# Fitting an antibody to a Bordetella carrier domain

The starting design was an antibody Fv, a pair of heavy-chain and light-chain variable domains, modelled against a helix and the adjoining loop of a carrier domain-containing protein from Bordetella.

Target sequence: MKNTSLEEFIESFLTACDFVEDVRVTGQSRFDEMADFDSLAMLGVIIMMEAEYGRPVTADKVFTLGTVGALHAYAQGAA

Starting design: VH: QITLKESGPTLVKPTQTLTLTCTVSGFSLSTSIMHWIRQPPGKALEWLGVIYLAGKKYYNAAFMSRLTITKDNSKNQVVLTMNNMDPVDTATYYCAREDAAVGALAYWGQGTLVTVSS VL: DIQMTQSPSSLSASVGDRVTITCKASQDIYRYLAWYQQKPGKAPKLLIYDASSRYTGVPDRFSGSGYGTDFTFTISSLQPEDIATYFCQQTKSVQDTFGQGTKLEIK

Backbone model:
């Protein structure tokens, strides 16, 4: 289990998504209000969650969590 | 107590390179997202760029050919370098720390006025 | 890219008045908007984030609303210490852009 700050998580998230455009990501960022968050970005996030945080997720779980902040909390052990 | 302080020259001649240093205390630079913003006298704020924890950077597209942002975590310093200064670059320059949970610039330095003049 | 148009450019009001300032975005920015207060000679101070959430320590008289392209900032009862210029900032894109500001004066 990797204990990281929200800021560290956001940089990992940006690396995993590898957006073409300059997408701003914060703890308030919603996956359904993130125009460049396509299936490749989602795949990158799923891989990152398992590889870096040991917490597998599905695409449905990511959208249910809803925000990058909630995904970070999940990565830290939240339900 | 969180503080950010911009330092560097207050007068620069046209074509010269500006180097400004933001020295921080009260928080770890190694876990912080840091921005540079400027404000020409009497005008709107202009965002210049951001540097993330591991060095991922984004620059304002209008200035990116002239800007470099670097940091030294051991010195608690973020450095702005801006080449080929022009009188239109006269402004107050700020460094700021993002509060990533809220997605906004919550902590600002006092700013330093840089005048570009012959 | 994303242009923020703020109105009015200046306004004058009495202590106790309700003050309203607007920002319009050139494209849909959802709720990703912040409001700042800047007193003369000082750095901006964050008041509102995510269009409507007050930052820590910000008095209840400051509020924000809006979604999409049209946003409103309100001071419910103007106080003498609220003399400042107020700016919006879109936070959807890393290419941050600010409104041109509204200078608020007290009669």

All structures and binding outcomes here were computed, and none was checked by experiment. Residues are numbered sequentially along each chain, without an antibody numbering scheme.

The heavy chain covered the target's helix around Glu7, Glu11 and Leu14, and its CDR-H3 loop reached across to target Gly27 and Gln28. The light chain lay along the stretch from target Asp22 to Glu33. Between the chains, target Arg24 formed salt bridges with heavy-chain Glu98 and light-chain Asp96.

A script chose the substitutions. Each candidate was built on the best design so far, called the parent sequence, and compared with it.

## CDR-L1 beside target Glu33

Changing light-chain arginine 31 to tryptophan gave much weaker computed binding. The arginine had formed a salt bridge with target Glu33, although it also sat near the like charge of target Arg30. With tryptophan, the antibody could not be placed reliably, so lost charge pairing and added bulk are only possible explanations.

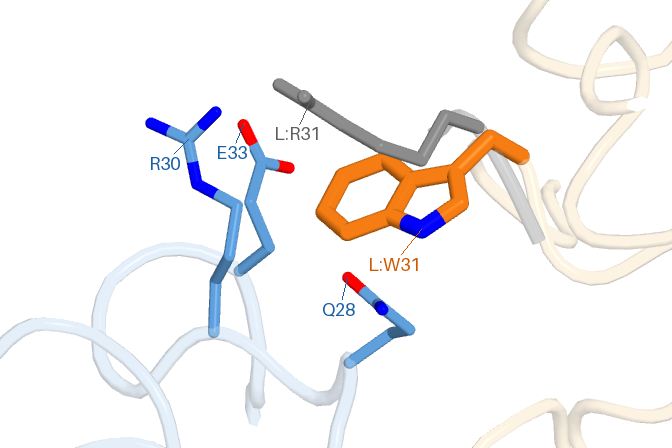
Light-chain arginine 31 to tryptophan, with the old side chain in gray, the new one in orange, and target Gln28, Arg30 and Glu33 in blue. Here and below, any dashes link polar atoms that lie close in one sampled model; some don't hold up in repeat predictions, and the text doesn't count them.

## CDR-H3 and its neighbours

Predicted binding worsened sharply with heavy-chain alanine 100 to leucine. Alanine had nestled against target Leu6 and Glu7 while sharing a backbone hydrogen bond with Gly27. Leucine kept that bond and touched target Glu7, Ile10 and Thr26, but heavy-chain Ile33 lost its contact with Glu7, and heavy-chain Leu53 and Ala54 lost their backbone hydrogen bonds to target Glu11. The larger side chain may have displaced the neighbouring loops.

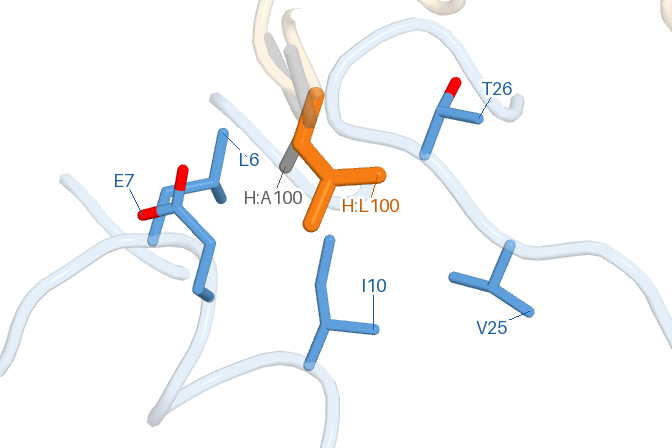
Heavy-chain alanine 100 to leucine, with target Leu6, Glu7, Ile10, Val25 and Thr26.

Given heavy-chain alanine 104 to tyrosine, binding was expected to diminish. Alanine had only grazed target Arg24, and tyrosine found no stable partner on the target. Light-chain Val94 also lost contact with target Val23, suggesting that the ring disturbed its surroundings and offered nothing in return.

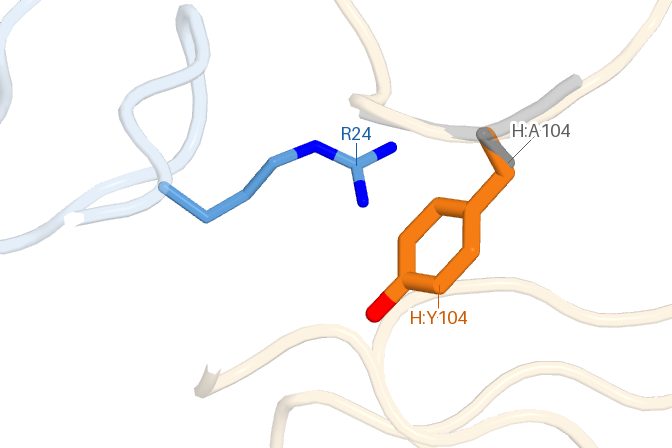
Heavy-chain alanine 104 to tyrosine, with target Arg24.

Relative to the parent sequence, heavy-chain valine 102 to alanine greatly strengthened the modelled association. Both residues merely brushed target Gln28, so direct contact did not explain the gain. Elsewhere, the backbone of heavy-chain Ala100 gained a hydrogen bond to target Glu7, and light-chain Tyr32 switched a hydrogen bond from the backbone of target Glu33 to its side chain. Some other contacts lapsed, and heavy-chain Asp99 came near the like charge of Glu7. Perhaps valine, which branches close to the backbone, had constrained the loop. This candidate became the parent sequence.

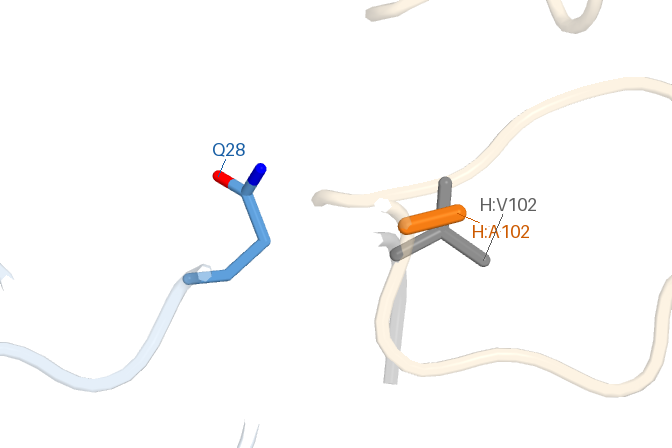
Heavy-chain valine 102 to alanine, with target Gln28.

Combining heavy-chain alanine 100 to tyrosine with light-chain serine 93 to arginine was very harmful to predicted binding. Alanine had fitted closely against the helix, whereas serine had scarcely reached target Arg24. No dependable bound structure emerged, and the effects of the two substitutions could not be separated.

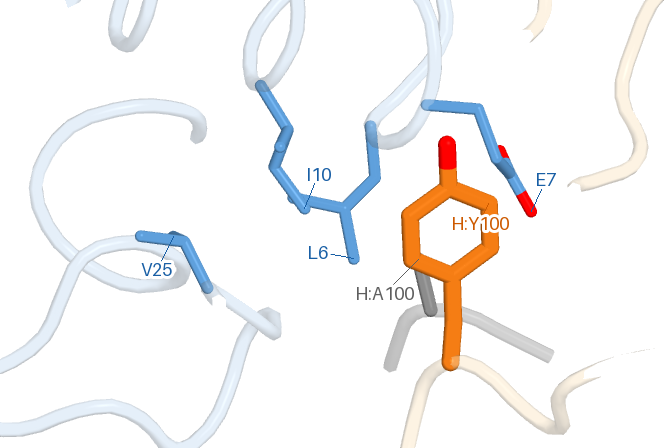
Heavy-chain alanine 100 to tyrosine, with target Leu6, Glu7, Ile10 and Val25.

Far weaker binding was computed for heavy-chain glutamate 98 to tyrosine. The salt bridge to target Arg24 gave way to glancing contacts with target Glu7, Arg24, Val25 and Thr26. Light-chain Thr91 and Ser93 picked up backbone hydrogen bonds to Arg24, but these apparently could not replace a well-placed negative charge.

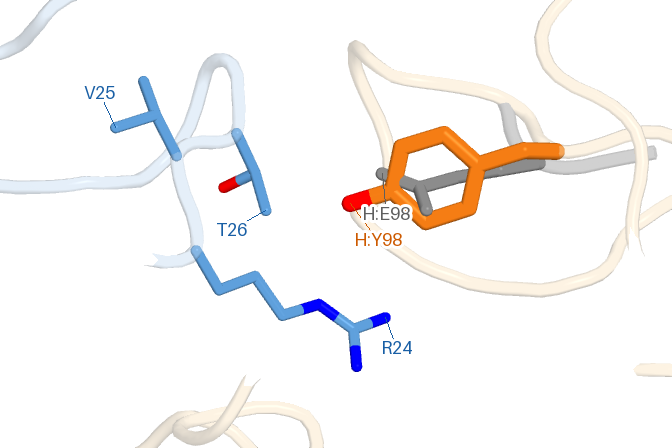
Heavy-chain glutamate 98 to tyrosine, with target Arg24, Val25 and Thr26.

With heavy-chain alanine 100 to leucine, now on the parent sequence carrying heavy-chain Ala102, modelled binding fell steeply. Alanine had touched target Leu6, Glu7 and Gly27, while the leucine candidate had no trustworthy placement. Trimming a nearby side chain had seemingly made no room for it.

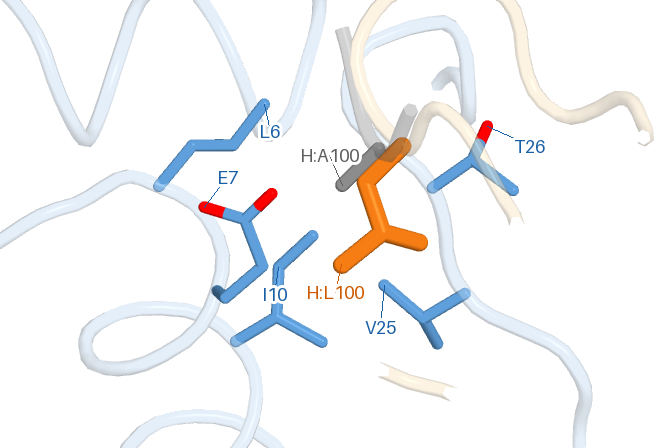
Heavy-chain alanine 100 to leucine, beside target Leu6, Glu7, Ile10, Val25 and Thr26.

For heavy-chain tyrosine 58 to lysine together with heavy-chain alanine 100 to glutamine, the expectation was greatly diminished binding. Lysine preserved the contact with target Asp22 and added a salt bridge to it. Glutamine still touched target Glu7 but lost the contact with Leu6 and the backbone hydrogen bonds to Glu7 and Gly27. Those losses may have outweighed the new charge pair, though the lysine was not tested alone.

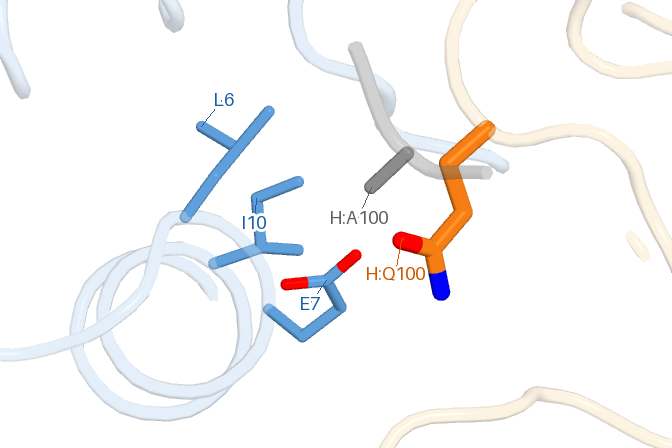
Heavy-chain alanine 100 to glutamine, with target Leu6, Glu7 and Ile10.

## CDR-H2 along the helix

Heavy-chain lysine 56 to arginine strengthened the predicted association compared with the parent sequence. Although the lysine had touched the helix in the starting design, it had no persistent contact in this parent. Arginine formed a salt bridge with target Glu11, rested against Leu14 and hydrogen-bonded to Thr15. Since the charge was unchanged, its longer reach and broad guanidinium group probably made the difference. Heavy-chain Leu53 lost its bond to Glu11, and light-chain Val94 its contact with target Val23. Arg56 was carried forward alongside Ala102.

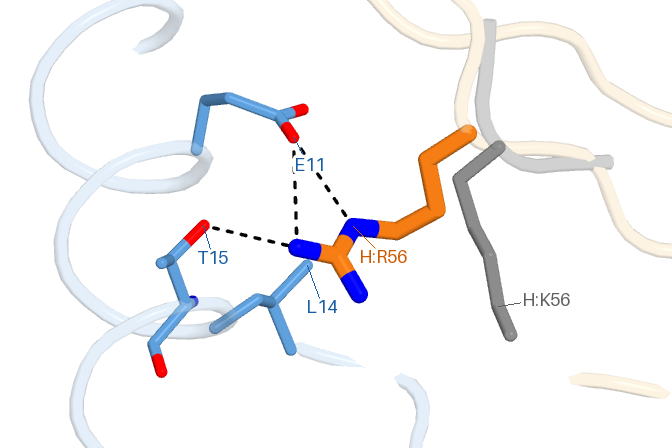
Heavy-chain lysine 56 to arginine, with target Glu11, Leu14 and Thr15.

## CDR-L1 along the target loop

Light-chain arginine 31 to tyrosine was harmful to computed binding. Tyrosine reproduced the arginine's hydrogen bond to the backbone of target Gln28 and its packing against Arg30, but not the salt bridge to Glu33. That charge pair seems to have been worth more than relief from the repulsion near Arg30.

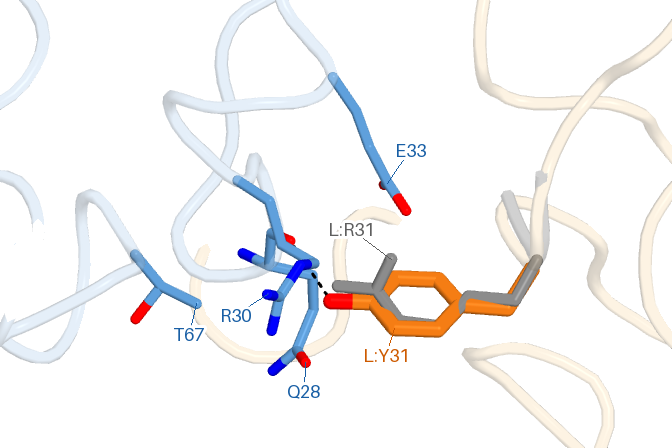
Light-chain arginine 31 to tyrosine, with target Gln28, Arg30, Glu33 and Thr67.

## The CDR-H3 tip and surrounding loops

Heavy-chain alanine 100 to tyrosine plus light-chain serine 93 to tyrosine produced much weaker predicted binding. Where serine had hardly met the target, the light-chain tyrosine reached target Glu21, Val23 and Ala35. The heavy-chain tyrosine, however, kept only the packing against target Glu7, and heavy-chain Thr31 and Ile33 lost their hold on the helix. New contacts at the edge apparently could not offset a disturbed centre.

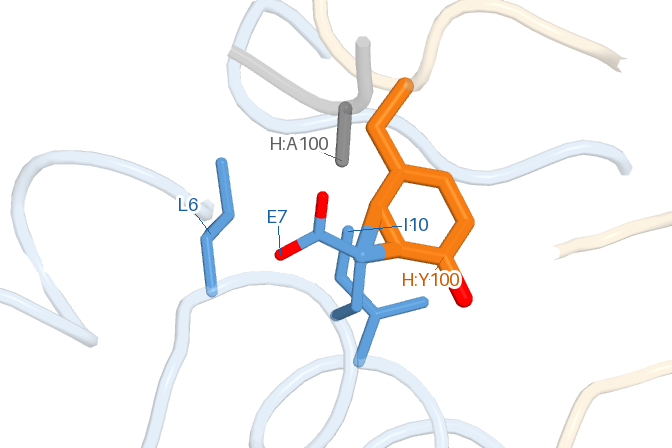
Heavy-chain alanine 100 to tyrosine, with target Leu6, Glu7 and Ile10.

With heavy-chain tyrosine 58 to histidine and heavy-chain alanine 100 to histidine, modelled binding worsened severely. The original residues had rested on target Asp22 and on Leu6 and Glu7, respectively. The new complex was too uncertain to interpret, so neither histidine could be singled out.

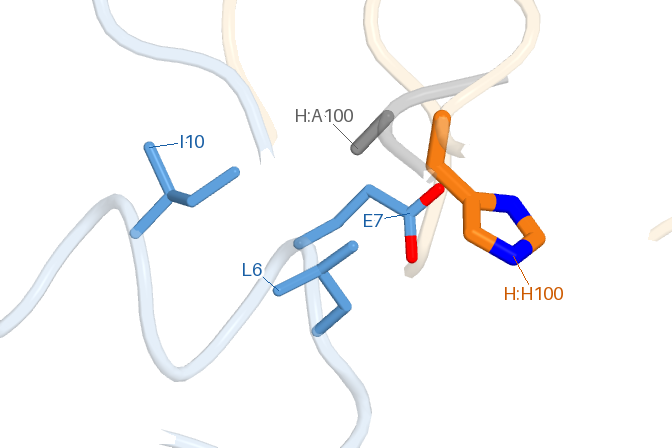
Heavy-chain alanine 100 to histidine, with target Leu6, Glu7 and Ile10.

Given heavy-chain alanine 100 to tryptophan and heavy-chain alanine 102 to glutamine, binding was expected to be far poorer. Tryptophan retained contact with target Leu6, Glu7 and Gly27, and its side chain hydrogen-bonded to Glu7. Glutamine just skimmed target Thr26 instead of Gln28. Yet heavy-chain Thr31 and Ile33 again lost their helix contacts, and heavy-chain Ala101 lost its backbone bond to Gln28. The large ring may have secured its own contacts at its neighbours' expense.

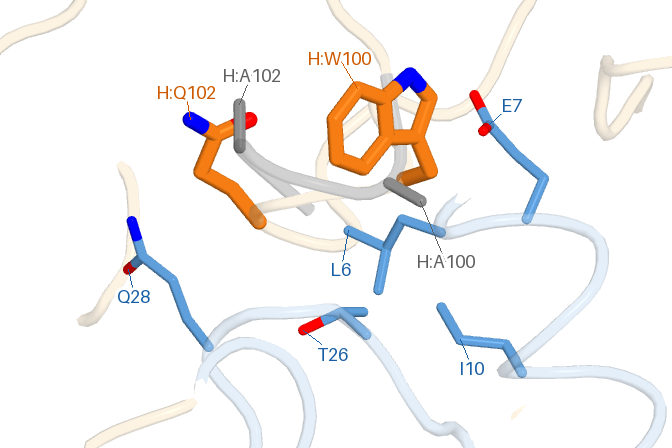
Heavy-chain alanine 100 to tryptophan and alanine 102 to glutamine, with target Leu6, Glu7, Ile10, Thr26 and Gln28.

## CDR-H2 and CDR-L3

Against the parent sequence, heavy-chain leucine 53 to proline with light-chain aspartate 96 to threonine strengthened the computed association. Proline sat against target Glu7 and Glu8 as leucine had, while threonine gave up the salt bridge to target Arg24 and stayed only marginally in touch. Heavy-chain Thr31 and Ala54 gained backbone hydrogen bonds to target Ser5 and Glu11, respectively, though heavy-chain Arg56 lost its salt bridge to Glu11. Proline may have steadied CDR-H2, but neither substitution was isolated. Both entered the parent sequence.

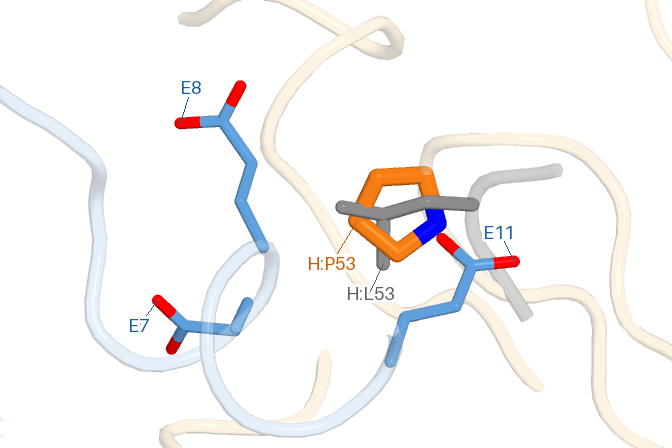
Heavy-chain leucine 53 to proline, with target Glu7, Glu8 and Glu11.

## CDR-H3 beside target Gln28

Heavy-chain alanine 102 to glutamate was essentially inconsequential for predicted binding. Either side chain made only faint contact with target Gln28, though light-chain Tyr32 stopped packing against that residue. Tolerance of glutamate suggests that the earlier valine was limited by something other than size, possibly its branching. The parent sequence kept alanine.

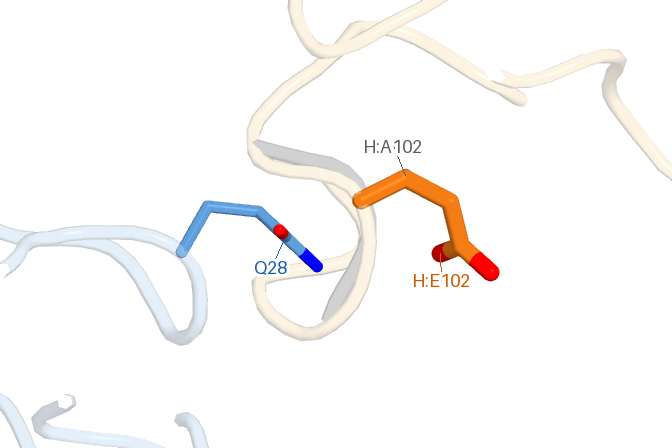
Heavy-chain alanine 102 to glutamate, with target Gln28.

## The interface as a whole

The best design overall was: VH: QITLKESGPTLVKPTQTLTLTCTVSGFSLSTSIMHWIRQPPGKALEWLGVIYPAGRKYYNAAFMSRLTITKDNSKNQVVLTMNNMDPVDTATYYCAREDAAAGALAYWGQGTLVTVSS VL: DIQMTQSPSSLSASVGDRVTITCKASQDIYRYLAWYQQKPGKAPKLLIYDASSRYTGVPDRFSGSGYGTDFTFTISSLQPEDIATYFCQQTKSVQTTFGQGTKLEIK

It carried heavy-chain Pro53, Arg56 and Ala102 and light-chain Thr96. Its interface was modelled with confidence, and its predicted binding was far better than that of the starting design.

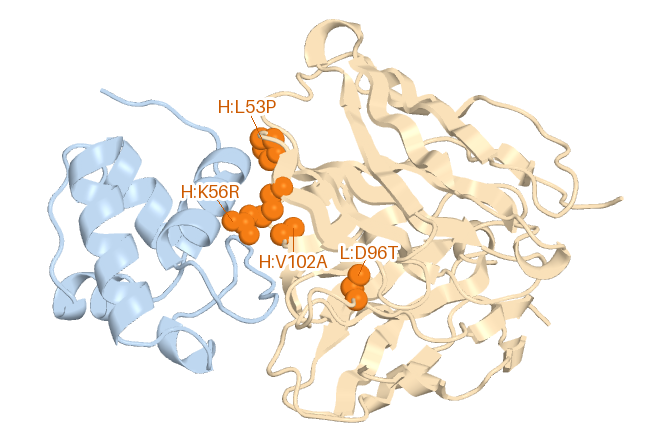
The whole final complex, with the target in pale blue, the antibody in pale orange and the side chains that differ from the start as orange spheres.

At the centre, the predictions favored a compact CDR-H3 that used its backbone to hydrogen-bond with target Glu7, Arg24, Gly27 and Gln28. Alanine was preferred at heavy-chain position 100: every candidate with something larger fared far worse, although only leucine was tested alone. Alanine also beat tyrosine at heavy-chain position 104, and position 102 accepted alanine or glutamate in place of valine.

Along the helix, they favored arginine at heavy-chain position 56, reaching target Glu11, Leu14 and Thr15. Heavy-chain Pro53 and light-chain Thr96 were supported only as a pair, which also showed that not every salt bridge was needed. The charges to keep were the negative heavy-chain Glu98 facing target Arg24 and the positive light-chain Arg31 facing target Glu33. The changes to avoid were trading those charges for aromatic rings and adding bulk where CDR-H3 met the helix.